Interviewer: The target is a group 3 TrmH-family RNA methyltransferase from Desulfovibrionaceae: MKRHPKDDENTIIAGRNPVQEMLLDSPEKIDLLYLQKGRQDKNFERTIQRCKKFGIKYKIADKTELGRIFSGNHQGVIARVAGLSYTDFDDILESITQAPLPLLLVLDQVQDPGNIGVLARSLYALGGAGIVTARHGGAFLGPASVKASAGALTRLPVARVANIAQSLDKALDLGINVYGAGLAEDSFSAYTAELSGPAILVLGNEEKGIRFNVEKRCQNLIHIPFRRKFDSLNVAQAGAMLISEFSRRLS

The starting nanobody, numbered sequentially along its chain, is: QVQLVETGGGLVQPGGSLRLSCTASGFKFDLQRMNWVRQAPGKGLEWLSGISGRRGKTYYVDSVKGRFTISRDNAKNTLYLQMNSLQPDDTAVYFCARGAPLLLRSLPNFSYWGQGTQVTVSS

The two are predicted to dock like this:
């Protein structure tokens, strides 16, 4: 089953640089581009040429109409963007074994949209099954995350769930292996741990890690062993290394 | 080190009952799906029943529904199979197995098996 239709909502992106970056990275997500009447420079003309190239509708509007759409400094250009379509969680679980890498990423309070985008890019490139976030306490997955993912977020199944711990219970009932990334005393080196698919890798908050109630659902905790004394890596760095280890072991 | 040890097999008359036990060690038993599988003489492996870890959801092949009951005691790391109304075609070696997913209700790809316990139903 594909994306859930009721999750398609528009987002407004304003300003020359953000819109230009979207035109370069994810032009297919732009539903309508507004350009300010009477503000015709080289960037204006380039924007129109890119709209024509990608089949993007554009509208010339006055300053008052643009101000109603976005109250801040829009610099004469606004993009209306279709929201990220979400997949039902049960459907992601059903399809996990069909992915080239039967690995699902579950994000427990990962709050930086850039980190989520980079994680999605790594997971997609290695053939992963999808990403799960919480409806509350997680990052909004909009154009910034899609850009950071180099488009991977629009190609992976992505689900939002009300309760991460309860979602993991559902996966455990189906026999999906659940691994948490963490440095607790009972954590195994990812290099020596048994990594078996289909699997979920749980990544936690950038500062606080995986919440206790979510950690209780992890059959094993794993980490990347450091050769020097050091506290942590950025969650996207650690995630990429762990995803790579799953890819190496499950191929 | 993962270990699964089945006990409780034996000889029983048709219509009789047996209770099999499987003691587990070396892993977080309460987070693992567990299964019973049997192999009759000269036959392939047949999955019979499974039970999820924390929530205890149970699953059965149609041929044993109503006769067999899977259960677990997570405090004792023990899996059970209560077998009632046994018939000669239930004669087999019974294995407990730590489970791969039941997504397609196919025979799980088990990473760990017990040695098995013989059940013989003689008429």
């Amino acid at each position: 089953m594909k994306r859930h239709p009721k999750d398609d909502e528009n987002t407004i992106i304003a300003g020359r640089n953000p819109v230009q970056e979207m035109l370069l990275d994810s032009p297919e997500k732009i539903d309508l581009l507004y350009l300010q009447k009477g503000r015709q420079d080289k960037n204006f003309e380039r924007t129109i040429q890119r709209c024509k190239k990608f089949g993007i509708k554009y509208k010339i509007a006055d300053k008052t109409e643009l101000g109603r759409i976005f109250s801040g400094n829009h610099q004469g250009v606004i993009a209306r963007v279709a929201g990220l379509s979400y997949t039902d969680f049960d459907d992601i679980l059903e399809s996990i074994t069909q992915a080239p890498l039967p690995l699902l990423l579950v994000l427990d309070q990962v709050q930086d949209p850039g980190n989520i985008g980079v994680l999605a890019r790594s997971l997609y490139a290695l053939g992963g099954a999808g990403i799960v976030t919480a409806r509350h306490g997680g990052a909004f997955l909009g154009p910034a995350s899609v850009k950071a993912s180099a488009g991977a977020l629009t190609r992976l199944p992505v689900a939002r769930v009300a309760n991460i711990a309860q979602s993991l219970d559902k996966a455990l009932d189906l026999g999906i292996n659940v691994y948490g990334a963490g440095l607790a005393e009972d954590s195994f080196s990812a290099y020596t741990a048994e990594l078996s698919g289909p699997a979920i890798l749980v990544l936690g908050n950038e500062e606080k890690g995986i919440r206790f109630n979510v950690e209780k659902r992890c059959q094993n905790l794993i980490h990347i062993p450091f050769r020097r004394k050091f506290d942590s890596l950025n969650v996207a760095q650690a995630g990429a290394m762990l995803i790579s280890e799953f890819s190496r072991r499950l191929s | 080190q993962v270990q699964l040890v089945e006990t409780g097999g034996g000889l029983v008359q048709p219509g009789g009952s047996l209770r099999l036990s499987c003691t587990a060690s070396g892993f977080k038993f309460d987070l693992q799906r567990m299964n019973w599988v049997r192999q009759a003489p000269g036959k392939g492996l047949e999955w019979l029943s499974g039970i999820s870890g924390r929530r205890g959801k149970t699953y059965y092949v149609d041929s044993v529904k109503g006769r067999f009951t899977i259960s677990r005691d997570n405090a004792k790391n023990t899996l059970y199979l209560q077998m009632n109304s046994l018939q000669p075609d239930d004669t087999a070696v019974y294995f407990c197995a730590r489970g791969a997913p039941l997504l397609l209700r196919s025979l799980p790809n088990f990473s760990y098996w017990g040695q098995g316990t013989q059940v013989t139903v003689s008429s």

Designer: All structures and binding effects here are computed, with nothing measured in an assay.

Interviewer: What happens with R98E/L102V, in the binder's CDR3?

Designer: Predicted binding is weaker. Originally, R98 forms a salt bridge with target E194, and L102 grazes target L174. The variant cannot be placed reliably on the target, so its contacts are unknown. A glutamate facing E194 might be repelled, but the trial does not separate the two changes. The starting design remains the parent sequence.

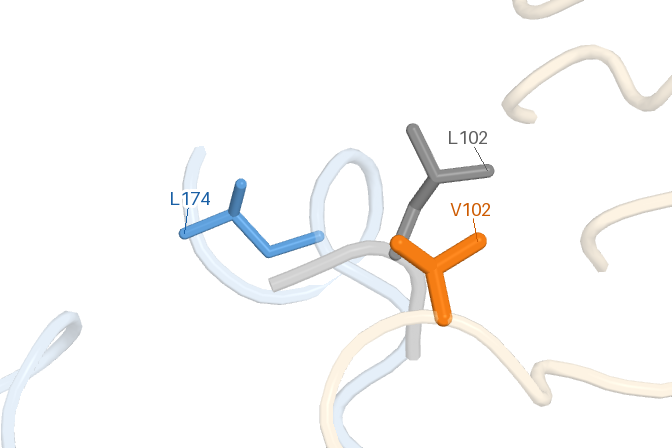
L102V near target L174, with the old side chain gray, the new one orange and the target blue. Throughout, dashed lines are the polar contacts of just the one model drawn; some don't hold up in repeat predictions, and the text doesn't count them.

Interviewer: And R98W on its own?

Designer: It is predicted to be harmless, with no clear gain, so R98 stays. Tryptophan gives up the salt bridge to target E194 and finds no lasting contact in its place. That suggests the bridge contributes little, and that its loss alone would not explain the previous trial.

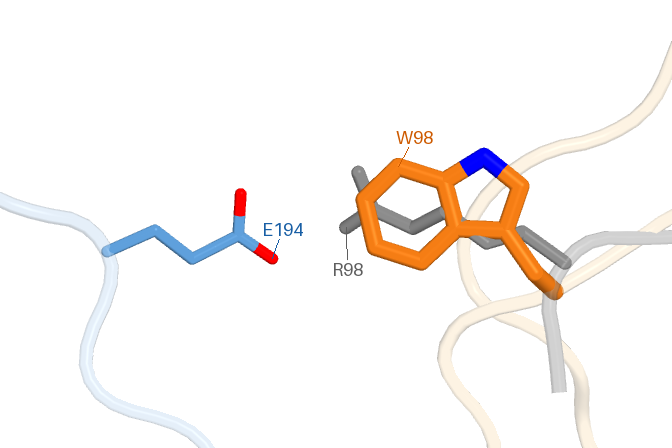
R98W beside target E194.

Interviewer: What does Q32Y do in CDR1?

Designer: It is expected to enhance affinity. Glutamine only brushes target Q219, whereas tyrosine rests against it and hydrogen-bonds to target N220. The ring offers a broad packing surface and holds a polar group farther out, which seems to suit these neighboring residues. Q32Y enters the parent sequence.

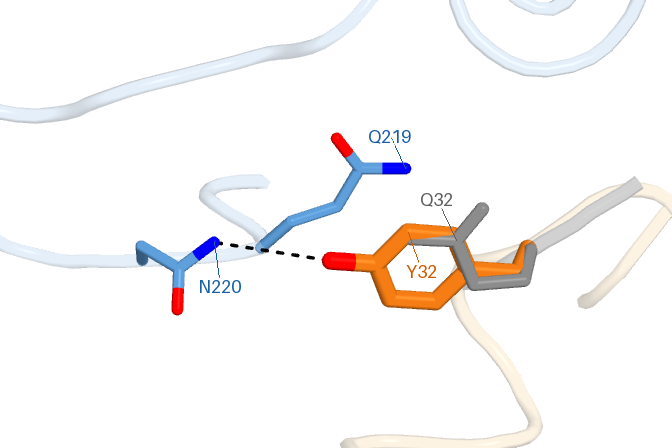
Q32Y with target Q219 and N220.

Interviewer: What about Y32F at that same position?

Designer: The predicted effect is negative. Phenylalanine still lies against target Q219 but loses the hydrogen bond to N220. Since the two side chains differ only by a hydroxyl, that bond probably supplies part of tyrosine's advantage. Y32 is kept.

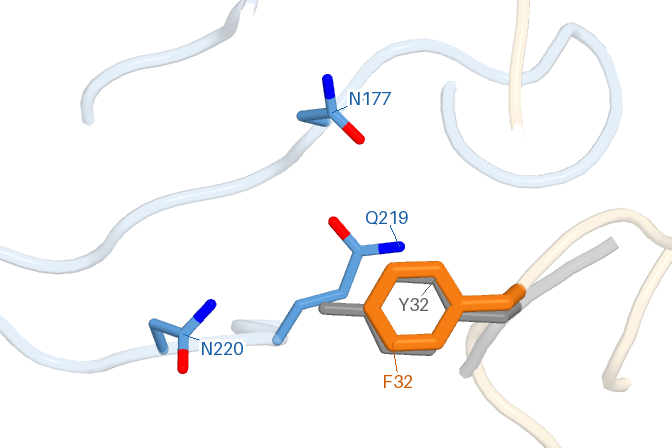
Y32F with target N177, Q219 and N220.

Interviewer: How does R33L fare, next door in CDR1?

Designer: Predicted binding is much stronger. Arginine makes only glancing contact with target L172, D173 and L174, while leucine settles against target G175. Glycine leaves the backbone accessible, and a compact nonpolar side chain plausibly fits there better than a long, charged one without a firm partner.

Elsewhere, binder Y59 gains a hydrogen bond to the backbone of target D173, binder R54 meets target R217, and binder R98 regains its intermittent bridge to target E194. Some of the benefit may therefore come from better seating overall. R33L is carried forward.

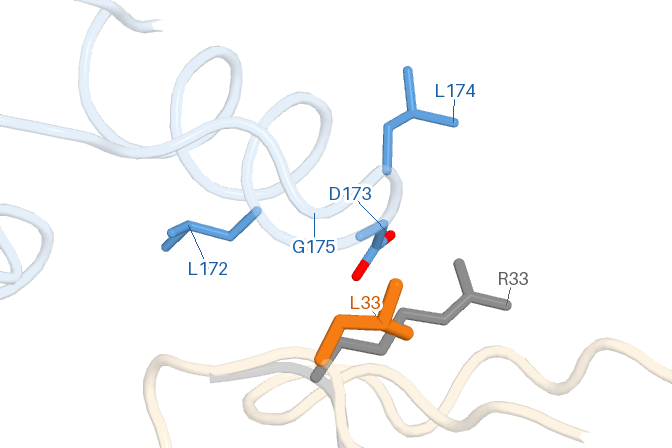
R33L beside target L172, D173, L174 and G175.

Interviewer: What comes of L104K/R105H in CDR3?

Designer: The pair is predicted to be helpful. L104 leans on target T97; the lysine instead lies against target E94, forms a salt bridge with it, and hydrogen-bonds to T97 through its own backbone. R105 has no consistent partner, while histidine nestles against target Q98.

Binder R55 loses its packing on target D173, and binder R98 loses its bridge again. The new contacts along the target helix apparently outweigh this, though neither change can take the credit alone. Both join the parent sequence.

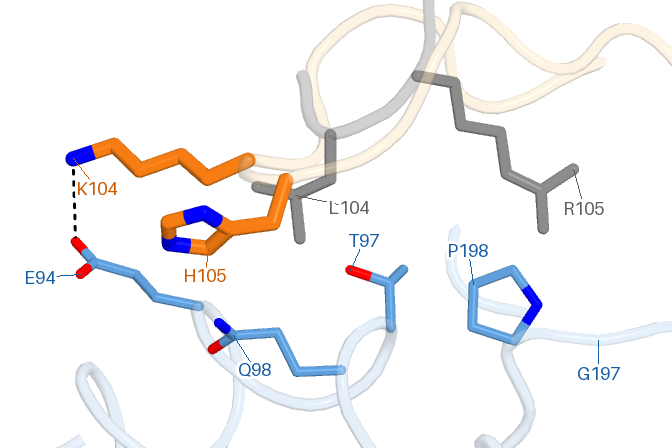
L104K/R105H with target E94, T97, Q98, G197 and P198.

Interviewer: And Y59F, in CDR2?

Designer: That is expected to reduce affinity sharply. Tyrosine hydrogen-bonds to the backbone of target D173, and phenylalanine, lacking the hydroxyl, hardly reaches that residue. New hydrogen bonds from binder K28 to the target's C218 backbone and from binder H105 to target Q98 do not compensate. The hydroxyl looks like an important anchor, and Y59 stays.

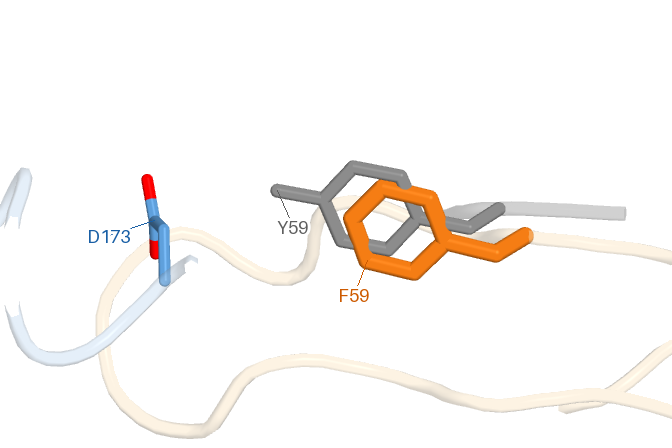
Y59F beside target D173.

Interviewer: Staying in CDR2, what does S52Y do?

Designer: Its predicted effect is strongly negative. Serine both touches and hydrogen-bonds to target D173; tyrosine keeps the contact without the bond. Binder K57 and Y59 also lose their hold on D173, although binder R55 gains packing there. Binder K28 trades a salt bridge with target D186 for a bond to the C218 backbone. The ring is probably too bulky for this spot and disturbs its neighbors, so S52 is retained.

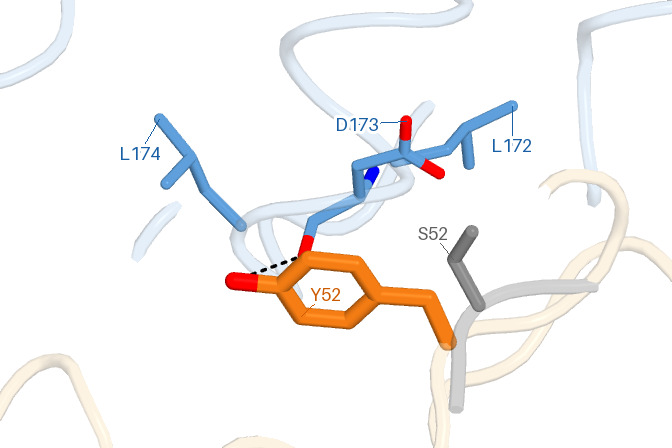
S52Y with target L172, D173 and L174.

Interviewer: How about L31I/A100L, spanning CDR1 and CDR3?

Designer: Predicted binding is far weaker. Isoleucine preserves the packing and backbone hydrogen bond with target Q219 but loses leucine's contact with target R217. At binder position 100, alanine sits snugly against target G175, which the larger leucine only skims. Both changes stay nonpolar, so shape is the likely problem, though either could dominate. Neither is kept.

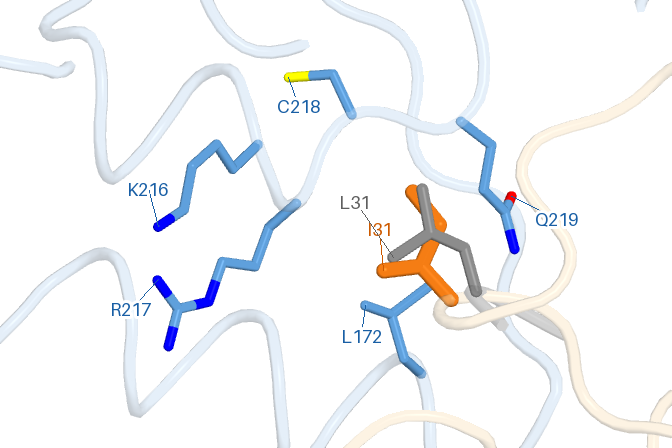
L31I among target L172, K216, R217, C218 and Q219.

Interviewer: What is the outcome for R55Q/A100Y?

Designer: Together they are predicted to be harmful. Glutamine maintains contact with target D169 but replaces arginine's salt bridge to D173 with packing and a hydrogen bond. Tyrosine extends beyond alanine's contact with target G175 to T97, L174, I176 and P198, while binder L103 loses its contact with L174.

The cost may lie in the missing charge, or in tyrosine competing for a surface that L103 already covers. Broader contact need not mean a better design, and the parent sequence stands.

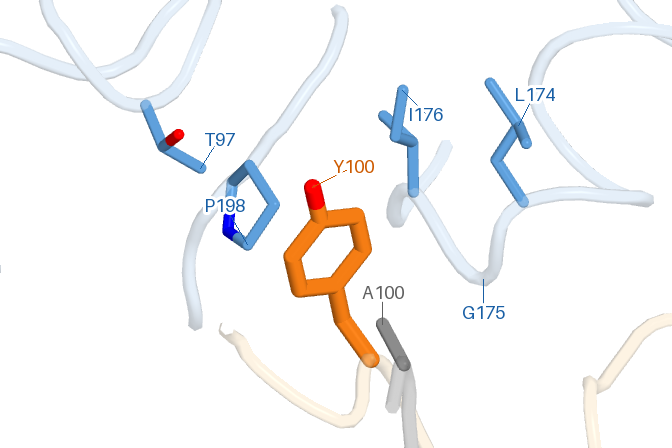
A100Y with target T97, L174, G175, I176 and P198.

Interviewer: And A100I/L103E, both in CDR3?

Designer: This pair is expected to reduce affinity. Isoleucine loses alanine's contact with target G175 and settles on nothing else. L103 covers target T97, L174, I176 and P198, whereas glutamate merely grazes T97. A carboxylate is probably a poor match for that largely nonpolar patch, although the trial cannot apportion the loss. A100 and L103 remain.

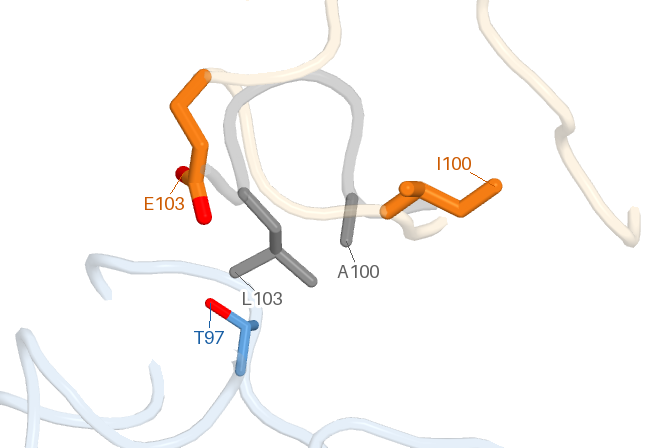
A100I/L103E near target T97, with the old binder laid onto the new pose.

Interviewer: Back in CDR1, what happens with K28L?

Designer: Predicted binding is about the same. Lysine's salt bridge to target D186 disappears, and leucine only brushes target C218 and Q219. The bridge may be worth little, as is common when water competes for surface charges. With no clear gain, the parent sequence keeps K28.

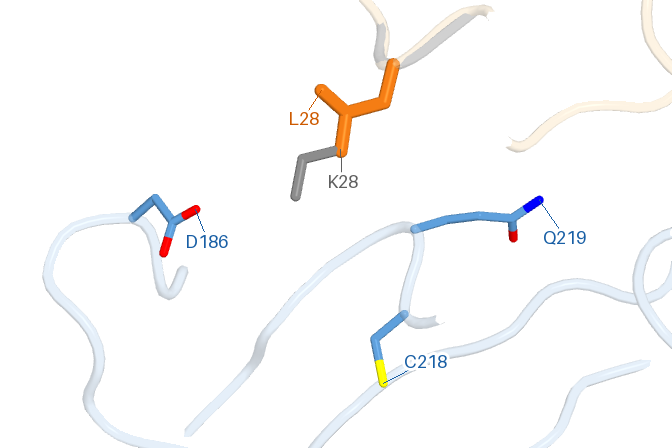
K28L with target D186, C218 and Q219.

Interviewer: What about H105M?

Designer: The predicted effect is negative. Histidine rests against target Q98, but methionine finds no stable partner, and renewed packing of binder R55 on target D173 does not make up for it. Arginine also lacked a partner here, so a compact ring may sit better than a flexible chain. H105 is retained.

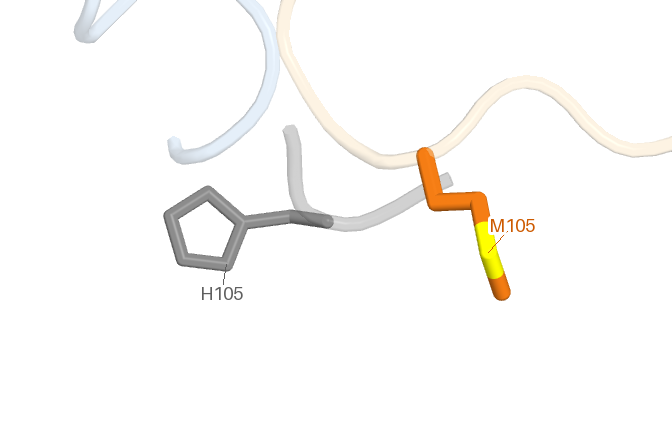
H105M, with the old binder laid onto the new pose and no target residue close enough to draw.

Interviewer: How does R54S/H105V turn out?

Designer: It is predicted to be very harmful. R54 forms a salt bridge with target D169 and lies against target R217 despite their like charges; serine holds neither. Valine likewise loses histidine's contact with target Q98. Added contacts from binder K28, R55 and R98 do not offset this.

The drop is larger than with H105M, hinting that R54 matters, but valine is never tried alone. The parent sequence is unchanged.

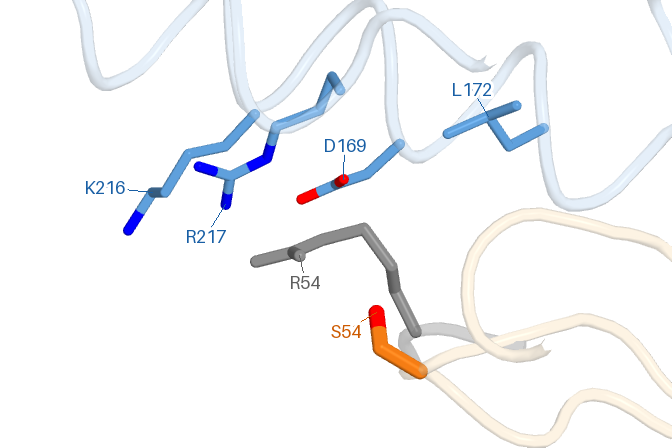
R54S with target D169, L172, K216 and R217.

Interviewer: And R55S, in CDR2?

Designer: Predicted binding is weaker. Serine hydrogen-bonds to target D173 through both side chain and backbone, but gives up arginine's salt bridge there and its packing on D169. Other contacts shift too: binder R54 moves its packing from target R217 to D169, binder K57 leaves D173, binder K28 switches from target D186 to C218, and binder L31 picks up target L172. As with R55Q/A100Y, neutral hydrogen bonding appears not to replace the charge pair. R55 stays.

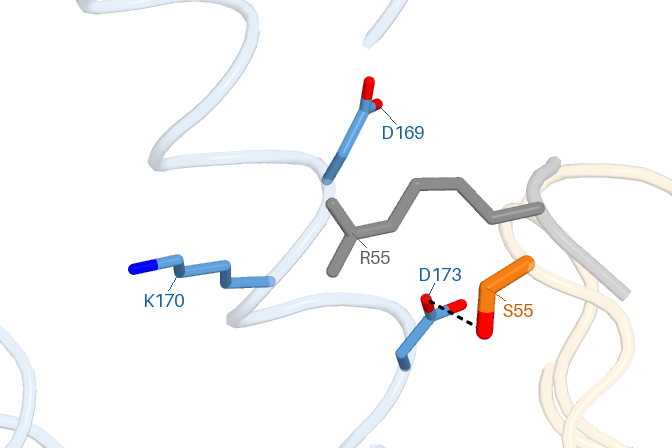
R55S with target D169, K170 and D173.

Interviewer: Which design ranks best overall?

Designer: The one carrying Q32Y/R33L/L104K/R105H, with a confidently modelled interface and much stronger predicted binding than the start: QVQLVETGGGLVQPGGSLRLSCTASGFKFDLYLMNWVRQAPGKGLEWLSGISGRRGKTYYVDSVKGRFTISRDNAKNTLYLQMNSLQPDDTAVYFCARGAPLLKHSLPNFSYWGQGTQVTVSS

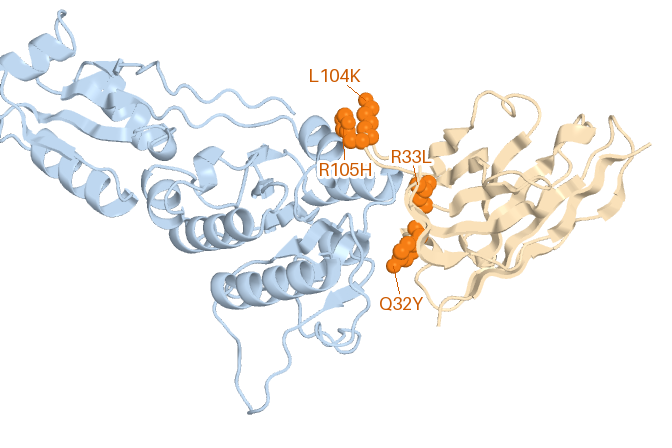
The whole final complex, with the target pale blue, the binder pale orange and side chains that differ from the start as orange spheres.

Interviewer: So what does this target want from a binder?

Designer: The predictions favor a close polar fit around target D169 and D173: a small hydrogen-bonding serine at binder position 52, the hydroxyl of Y59, and positive charge at 55 and probably 54. Around target L174 and G175 they favor nonpolar side chains, most clearly binder L33, with paired changes also supporting a small A100 and a hydrophobic L103.

Target Q219 and N220 suit the ring and hydroxyl of binder Y32, probably helped by L31. The target helix bearing E94 and Q98 suits binder K104 and H105 together. Binder positions 28 and 98 each tolerate a change that removes their salt bridge.

The predictions argue against removing either tyrosine hydroxyl or adding bulk at binder position 52. Less certainly, because those changes came in pairs, they also disfavor enlarging position 100 or placing an acid at 98 or 103.